Student: The target is inner membrane protein YeaI from Clostridium scindens: MAYKDLLTGLSTRNELEDFMSSHLKNGYSGMLLEIDIHDFRGINLKYGYQMGDRLLKRVAQIAEKMAEGCGVAARIGLDIFAIFFTEEAKREQVYQDYNNKARN

The starting antibody Fv is: VH: QVQLLESGGKLVKPGGSLRLSCAASGFTFSKYDMIWIRQAPGKGLEWISYISRSGGTTIYADSLMGRFTISRDNAKNSLYLQMNSLRTEDTAVYYCARTISIYLNDRPLILWIDHWGQGTLVTVSS VL: DIVMTQSPLSLPVTPGEPASISCRSSQSLRRLVGLVSLEWYLQKPGQSPQLLIYLVDMRFSGVPDRFSGSGSGTDFTLKISRVEAEDAGVYYCMQSIQGRATFGGGTKVEIK

The two are predicted to dock like this:
């Protein structure tokens, strides 16, 4: 039984975990990245839940676009998102961008 | 109400040192990453340094050449900037600022500034 | 570091007219494929800067809907649909990828 996150439309934690388990059991590899918004509850308290929800939806859109065609994006907590990259060329690009401070 | 108040700006001679402070109130200081930004008279904004909410990660603009040190004391709700070997081009209003940060794993990915302090003027002159 | 170049440097505007400010980065701000972030700040005369737009096009709390942001890659634009007297000041774009921020040089909007 697969449910999408009601606010963002992304996969849930359980859907992501099921996908990763199936992918790895079939002999493929992947890369998991986590995105989180620091002090999201403070944002809700100061600026209200409407702004907080807008921010969550935008981060979800970003995560979904990053995963498009090469992985799965999920909302796995209140302010925590995950992307599991399956496409090798994309994984290498993400790894280089993540680790390459000098190119910024 | 969120407040950031910088202090310690004054006239110093080239080669001197100065420590700026930023007093935070109206929010849980220890949950926010913080930055320093400066603005020379008649000029634009220049980011100086970043410090994570725990103080465990610091990042500096390359132009500082190791002369400045950012620190924080979460028990005192205070952010600091130690400035050494001051030069005339360091003359500026110095702002502390609070950020909203998005992390990728354990590293900052992006941030934006939702509150700025009022600034404190540092003048470096003979 | 990434260099942010703004144009124009100065923009005189008659109240009620539109304004458009450009910000160009020396490198693509599209990191990690699909991640794009660019912010806009306004510094009114005698004041500290204030946030207008974050994540390219998200208006910050309390910012009027006459302000809009757009762009991708290296080219970004802030538009004010009808400039009001209170919009005078210097506008700065900022990128902050991986915690290293750089600002554009500023665009001074003056009310004629």
């Amino acid at each position: 039984m697969a449910y999408k996150d009601l606010l963002t439309g992304l996969s849930t934690r359980n859907e992501l975990e099921d996908f990763m388990s199936s992918h790895l059991k079939n002999g493929y590899s992947g890369m998991l990245l986590e995105i989180d918004i620091h002090d999201f509850r403070g944002i809700n308290l100061k600026y209200g839940y409407q702004m907080g929800d807008r921010l969550l939806k935008r981060v979800a859109q970003i995560a979904e676009k990053m995963a498009e065609g090469c992985g799965v994006a999920a909302r796995i907590g209140l302010d925590i998102f995950a992307i599991f990259f399956t496409e090798e060329a994309k994984r290498e690009q993400v790894y280089q961008d993540y680790n390459n401070k000098a190119r910024n | 109400q969120v407040q950031l108040l910088e202090s310690g700006g004054k006239l110093v001679k080239p080669g001197g040192s100065l420590r700026l402070s930023c007093a935070a109130s109206g929010f849980t200081f220890s949950k926010y990453d913080m930055i320093w930004i400066r603005q020379a008279p008649g000029k634009g904004l220049e980011w100086i340094s970043y410090i994570s909410r725990s103080g465990g990660t610091t990042i500096y603009a390359d132009s500082l050449m190791g002369r400045f040190t950012i620190s924080r004391d979460n028990a005192k709700n205070s952010l600091y900037l130690q400035m050494n070997s001051l030069r005339t081009e360091d003359t500026a209003v110095y702002y502390c600022a609070r950020t909203i940060s998005i992390y990728l794993n354990d590293r900052p990915l992006i941030l934006w500034i939702d509150h700025w302090g009022q600034g404190t003027l540092v003048t470096v002159s003979s | 570091d990434i260099v942010m170049t703004q144009s124009p440097l100065s923009l005189p505007v008659t109240p009620g007219e539109p304004a458009s400010i450009s910000c160009r980065s020396s490198q693509s701000l599209r990191r990690l494929v699909g991640l794009v972030s660019l912010e806009w700040y306004l510094q009114k005369p005698g004041q500290s800067p204030q946030l207008l737009i974050y994540l390219v096009d998200m208006r910050f709390s309390g910012v009027p809907d006459r302000f809009s942001g757009s762009g991708s890659g290296t080219d970004f634009t802030l538009k004010i649909s009808r400039v009001e007297a209170e919009d005078a000041g210097v506008y700065y774009c900022m990128q902050s990828i991986q915690g290293r921020a750089t600002f554009g040089g500023g665009t001074k909007v003056e009310i004629k």

Tutor: Every structure and outcome here comes from computational prediction, and none is measured in an assay.

Student: Numbering each chain sequentially, which direction does binding move with heavy L104N/light R59F?

Tutor: Sharply downward, the prediction says. Heavy L104 in CDR-H3 rests against target L33, I35 and Y98, and light R59 has a backbone hydrogen bond with target R54. The variant cannot be placed reliably, so its contacts are unknown. A polar asparagine may suit that greasy patch poorly, but either swap could be responsible.

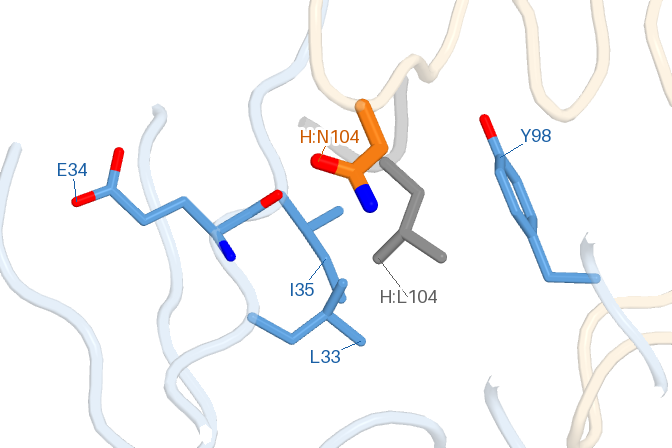
Heavy L104N is shown near target L33, E34, I35 and Y98, with the old side chain gray, the new one orange and target residues blue. Here and below, any dashes link polar atoms that lie close in one sampled model; some don't hold up in repeat predictions, and the text doesn't count them.

Student: Is the starting binder improved by light L55M/R100F?

Tutor: It appears not; predicted binding worsens greatly. Light L55 lies against target R58 and shares a backbone hydrogen bond with it, while light R100 only grazes target K101. Again no dependable pose emerges, leaving the cause unclear.

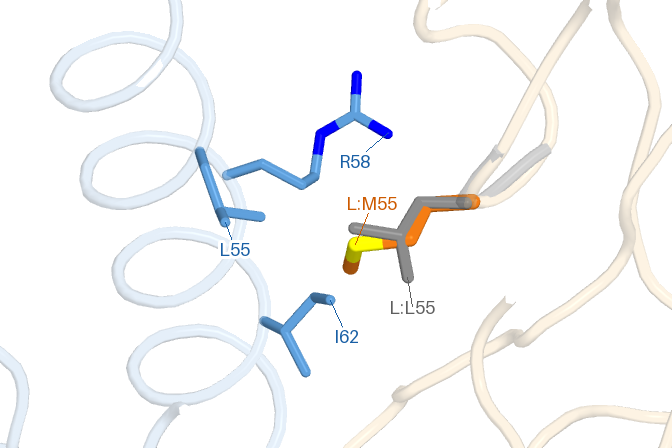
Light L55M is overlaid on the earlier pose, with target L55, R58 and I62.

Student: Would you expect light V33P to destabilise the complex?

Tutor: No, the modelled complex is likely stabilised. This CDR-L1 position trades contact with target K90 for target M66, although heavy Y32 loses its hydrogen bond to target D39. Proline may steady the loop against the nonpolar methionine. This variant becomes the current lead.

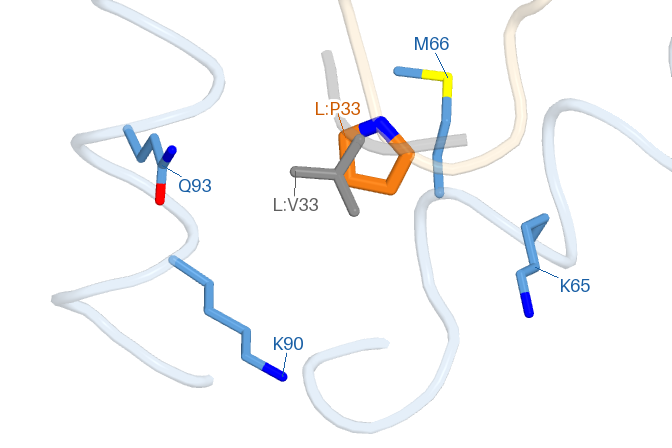
Light V33P is shown with target K65, M66, K90 and Q93.

Student: Does heavy I110G/light V36I hurt binding?

Tutor: No, it is predicted to help. Neither position touches the target consistently, before or after. Elsewhere, heavy K31 gains a salt bridge and heavy Y32 a hydrogen bond to target D39, and heavy I102 meets target V59, while light L55 stops packing against target R58. The benefit seems indirect and cannot be assigned to one swap. Both join the current lead.

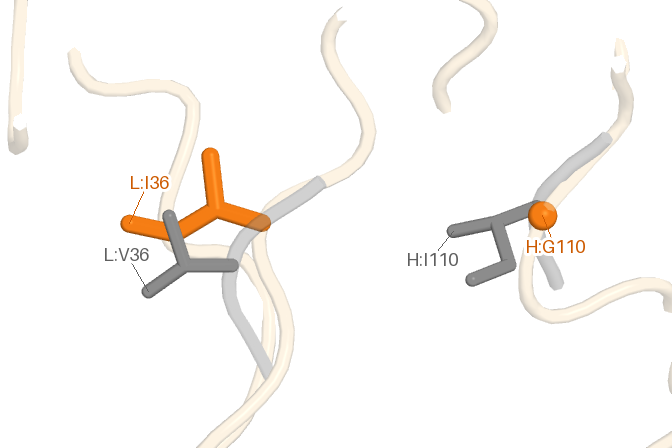
Light V36I and heavy I110G are shown, with no target residue close enough to draw.

Student: How does heavy I100Y/light G34S fare against the current lead?

Tutor: It fares worse in the prediction. The tyrosine keeps heavy I100's contact with target I43 and adds target Y47, while light position 34 remains at the fringe of target I62. The binder shifts, and heavy K31 loses target D39. Perhaps the larger ring forces the move, though the serine may contribute. Neither swap is kept.

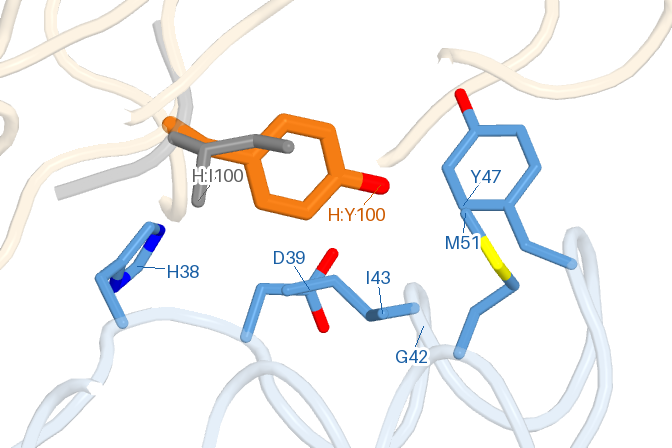
Heavy I100Y is shown with target residues including I43, Y47 and M51.

Student: Which way does binding move with heavy L104N/light F60M?

Tutor: Downward, as computed, so the current lead stays. Light M60 touches target Y47 and M51 just as the phenylalanine does. Heavy N104 gives up leucine's packing against target L33, I35 and M66 for a hydrogen bond to the target E34 backbone, and heavy N105 loses its own bonds there. That looks like a poor exchange, though the swap is not isolated.

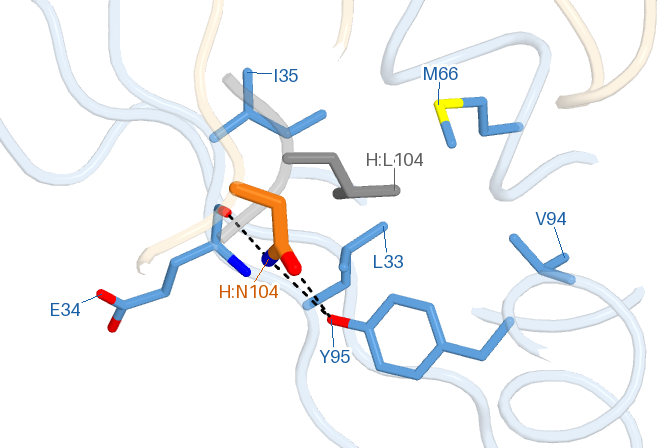
Heavy L104N is shown with target residues including L33, E34, I35 and M66.

Student: Is the binder improved by heavy Y103F/L104T?

Tutor: It appears not; modelled binding worsens, and both swaps are dropped. Heavy F103 preserves the backbone bond to target D36 and the contact with target H38. Heavy T104 keeps target L33, reaches target Y98 and bonds to the target E34 backbone, but leaves target I35 and M66. Threonine may be too short and polar to replace leucine.

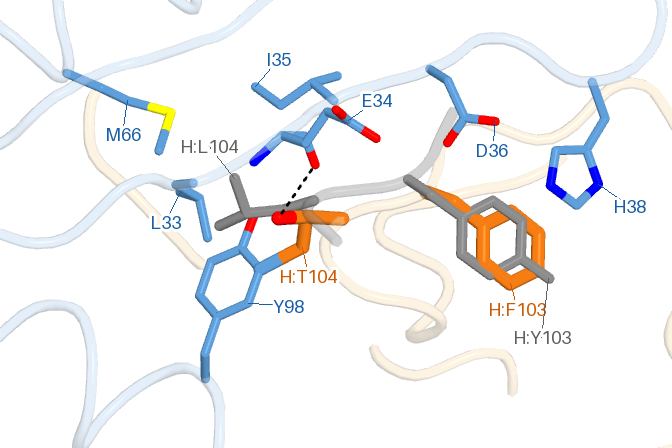
Heavy Y103F/L104T is shown with target residues including L33, E34, I35, D36 and H38.

Student: Would you expect light L32D to destabilise the complex?

Tutor: No, predicted stability stays about the same. Leucine's packing against target M66 and Y98 gives way to an aspartate near the similarly negative target D97. That sounds costly, so the contacts do not readily explain the tie. The current lead keeps leucine.

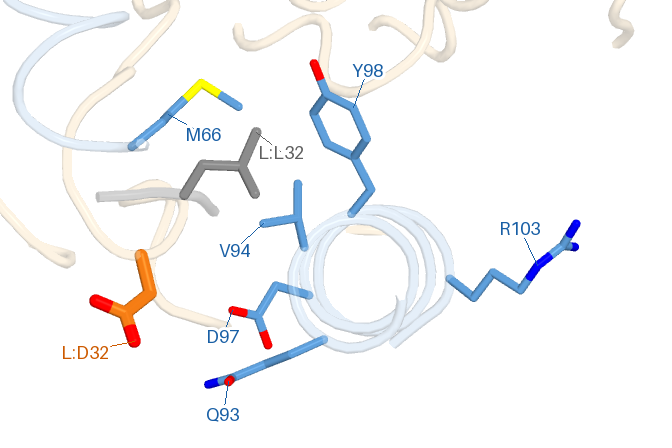
Light L32D is shown with target residues including M66, D97 and Y98.

Student: Does heavy Y103P hurt binding?

Tutor: Yes, it hurts predicted binding badly and is not kept. Proline still touches target H38, but the backbone bond to target D36 disappears. Heavy N105 also loses its backbone pairing with target E34, and heavy L104 slips from target I35 and M66 toward target Y98. Proline lacks an amide hydrogen and restricts the backbone, which probably disrupts the loop's pairing with the target strand.

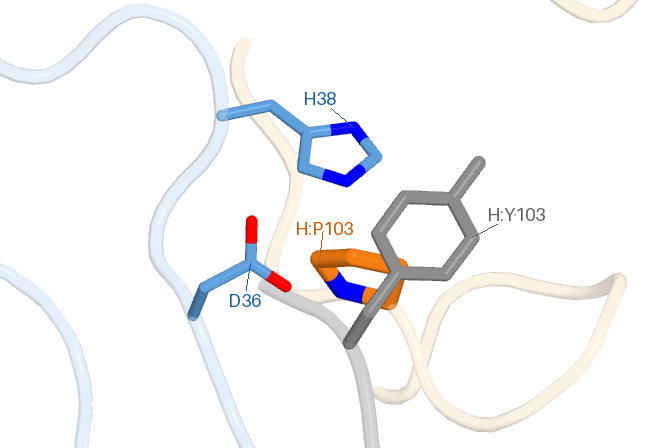
Heavy Y103P is shown with target D36 and H38.

Student: Briefly, how does heavy I100L compare with the current lead?

Tutor: It fares about equally in the model. Leucine touches target I43 as isoleucine does, suggesting that a similarly sized aliphatic side chain suffices. Heavy N105's bond to target Y95 and light Q98's packing against target Y98 vanish at no evident cost. The current lead is unchanged.

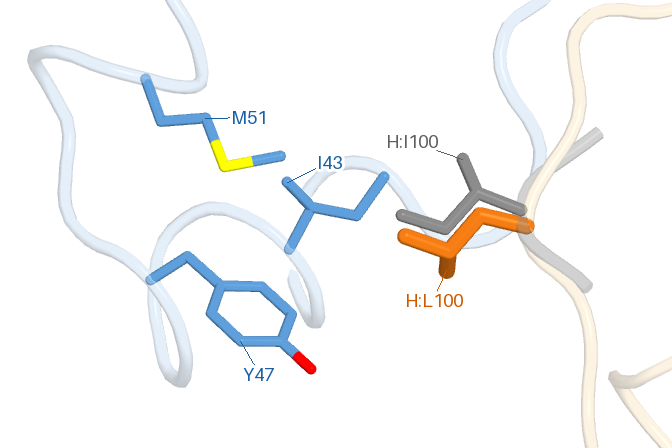
Heavy I100L is shown with target I43, Y47 and M51.

Student: Which direction does binding take with heavy S101L/L104I?

Tutor: Steeply downward, by prediction, so neither swap stays. Heavy L101 retains serine's backbone bond to target H38. Heavy I104 keeps target L33 and I35 but exchanges target M66 for Y98. Extra bulk at heavy 101 or branching near the backbone at heavy 104 might strain the loop, but the contacts hardly explain so large a drop.

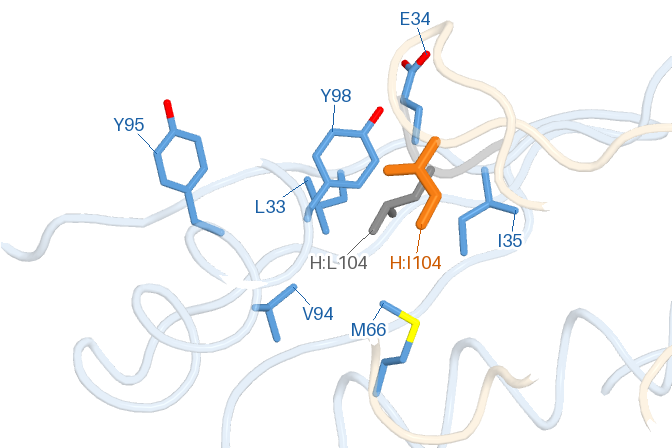
Heavy L104I is shown with target residues including L33, I35, M66 and Y98.

Student: Is the binder improved by light R31F/Q98G?

Tutor: It appears not; computed binding worsens, and the current lead stands. Light F31 keeps arginine's contact with target K101 and adds target A102. Light G98 merely brushes target A102, losing glutamine's packing against target Y98 and hydrogen bond to its backbone. That loss may matter, though the two swaps cannot be separated.

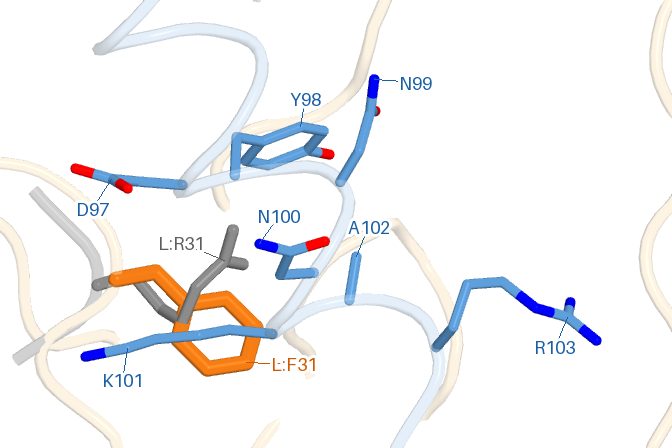
Light R31F is shown with target residues D97 through R103.

Student: Would you expect light R30W/R31N to destabilise the complex?

Tutor: No, modelled stability likely stays the same. Light position 30, previously without a lasting contact, gains a backbone hydrogen bond with target K101, while light position 31 moves from target K101 to Y98. These changes may balance out, and neither swap is carried forward.

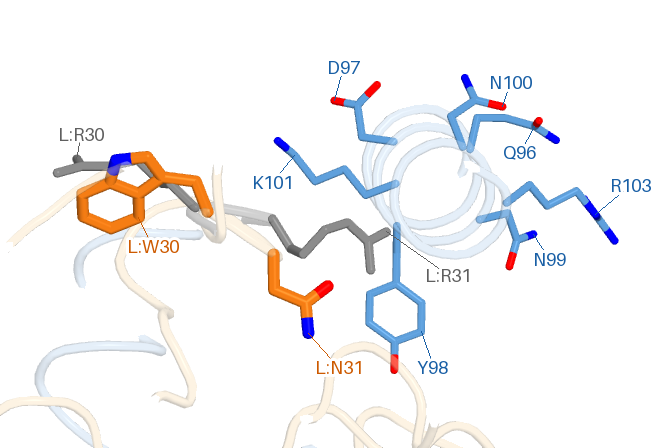
Light R30W/R31N is shown with target residues including D97, Y98 and K101.

Student: Does heavy R98K/light L29P hurt binding?

Tutor: No, the prediction is that it helps, and both swaps enter the current lead. Heavy position 98 loses a faint contact with target Y47, and light position 29 gains one with target D97. Nearby, light R30 settles against target D97, light I36 replaces light L35 against target I62, and light P33 leaves target M66. Proline may reshape CDR-L1, but the lysine could also contribute.

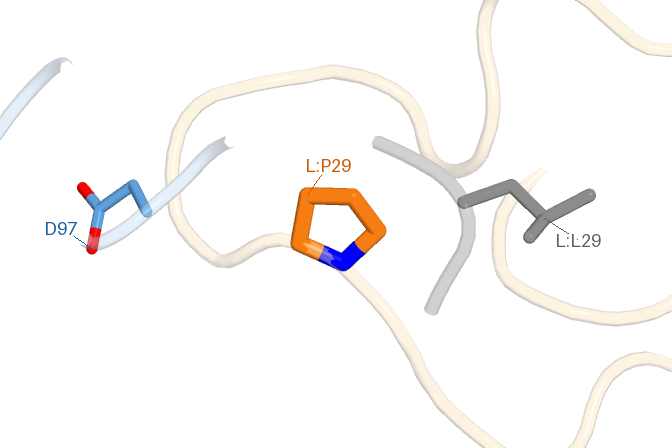
Light L29P is shown with target D97, the old binder overlaid on the new pose.

Student: Which design is best overall?

Tutor: The one carrying heavy R98K/I110G and light L29P/V33P/V36I, predicted to bind far better than the start, with a confidently modelled interface: VH: QVQLLESGGKLVKPGGSLRLSCAASGFTFSKYDMIWIRQAPGKGLEWISYISRSGGTTIYADSLMGRFTISRDNAKNSLYLQMNSLRTEDTAVYYCAKTISIYLNDRPLGLWIDHWGQGTLVTVSS VL: DIVMTQSPLSLPVTPGEPASISCRSSQSPRRLPGLISLEWYLQKPGQSPQLLIYLVDMRFSGVPDRFSGSGSGTDFTLKISRVEAEDAGVYYCMQSIQGRATFGGGTKVEIK

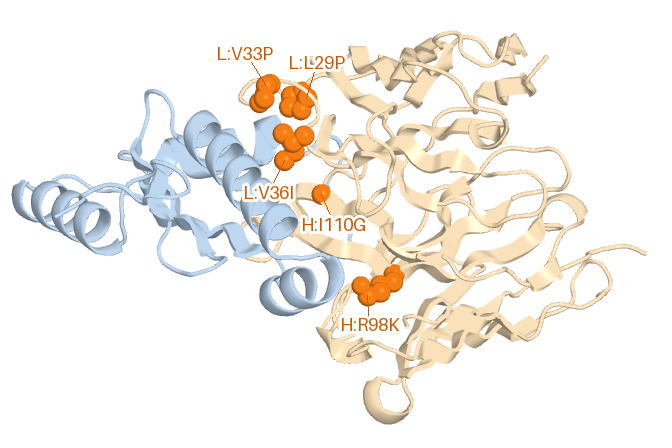
The whole final complex is shown with the target pale blue, the binder pale orange and side chains that differ from the start as orange spheres.

Student: What does this target want from a binder?

Tutor: The predictions favor a CDR-H3 whose backbone pairs heavy S101, Y103 and N105 with target H38, D36 and E34. They favor leucine at heavy 104 against nonpolar target L33, I35 and M66; every replacement fares worse, though always alongside another swap. Isoleucine or leucine suits heavy 100, beside target I43.

Around that core, the best model pairs opposite charges, heavy K31 with target D39 and light D57 with target R58, and sets aromatic light F60 against target Y47 and M51. Each gain includes a CDR-L1 swap, twice to proline, suggesting that loop shape offers room for improvement. The predictions argue most clearly against proline at heavy 103, and more tentatively against polar or beta-branched residues at heavy 104, added bulk at heavy 100 or 101, and glycine at light 98.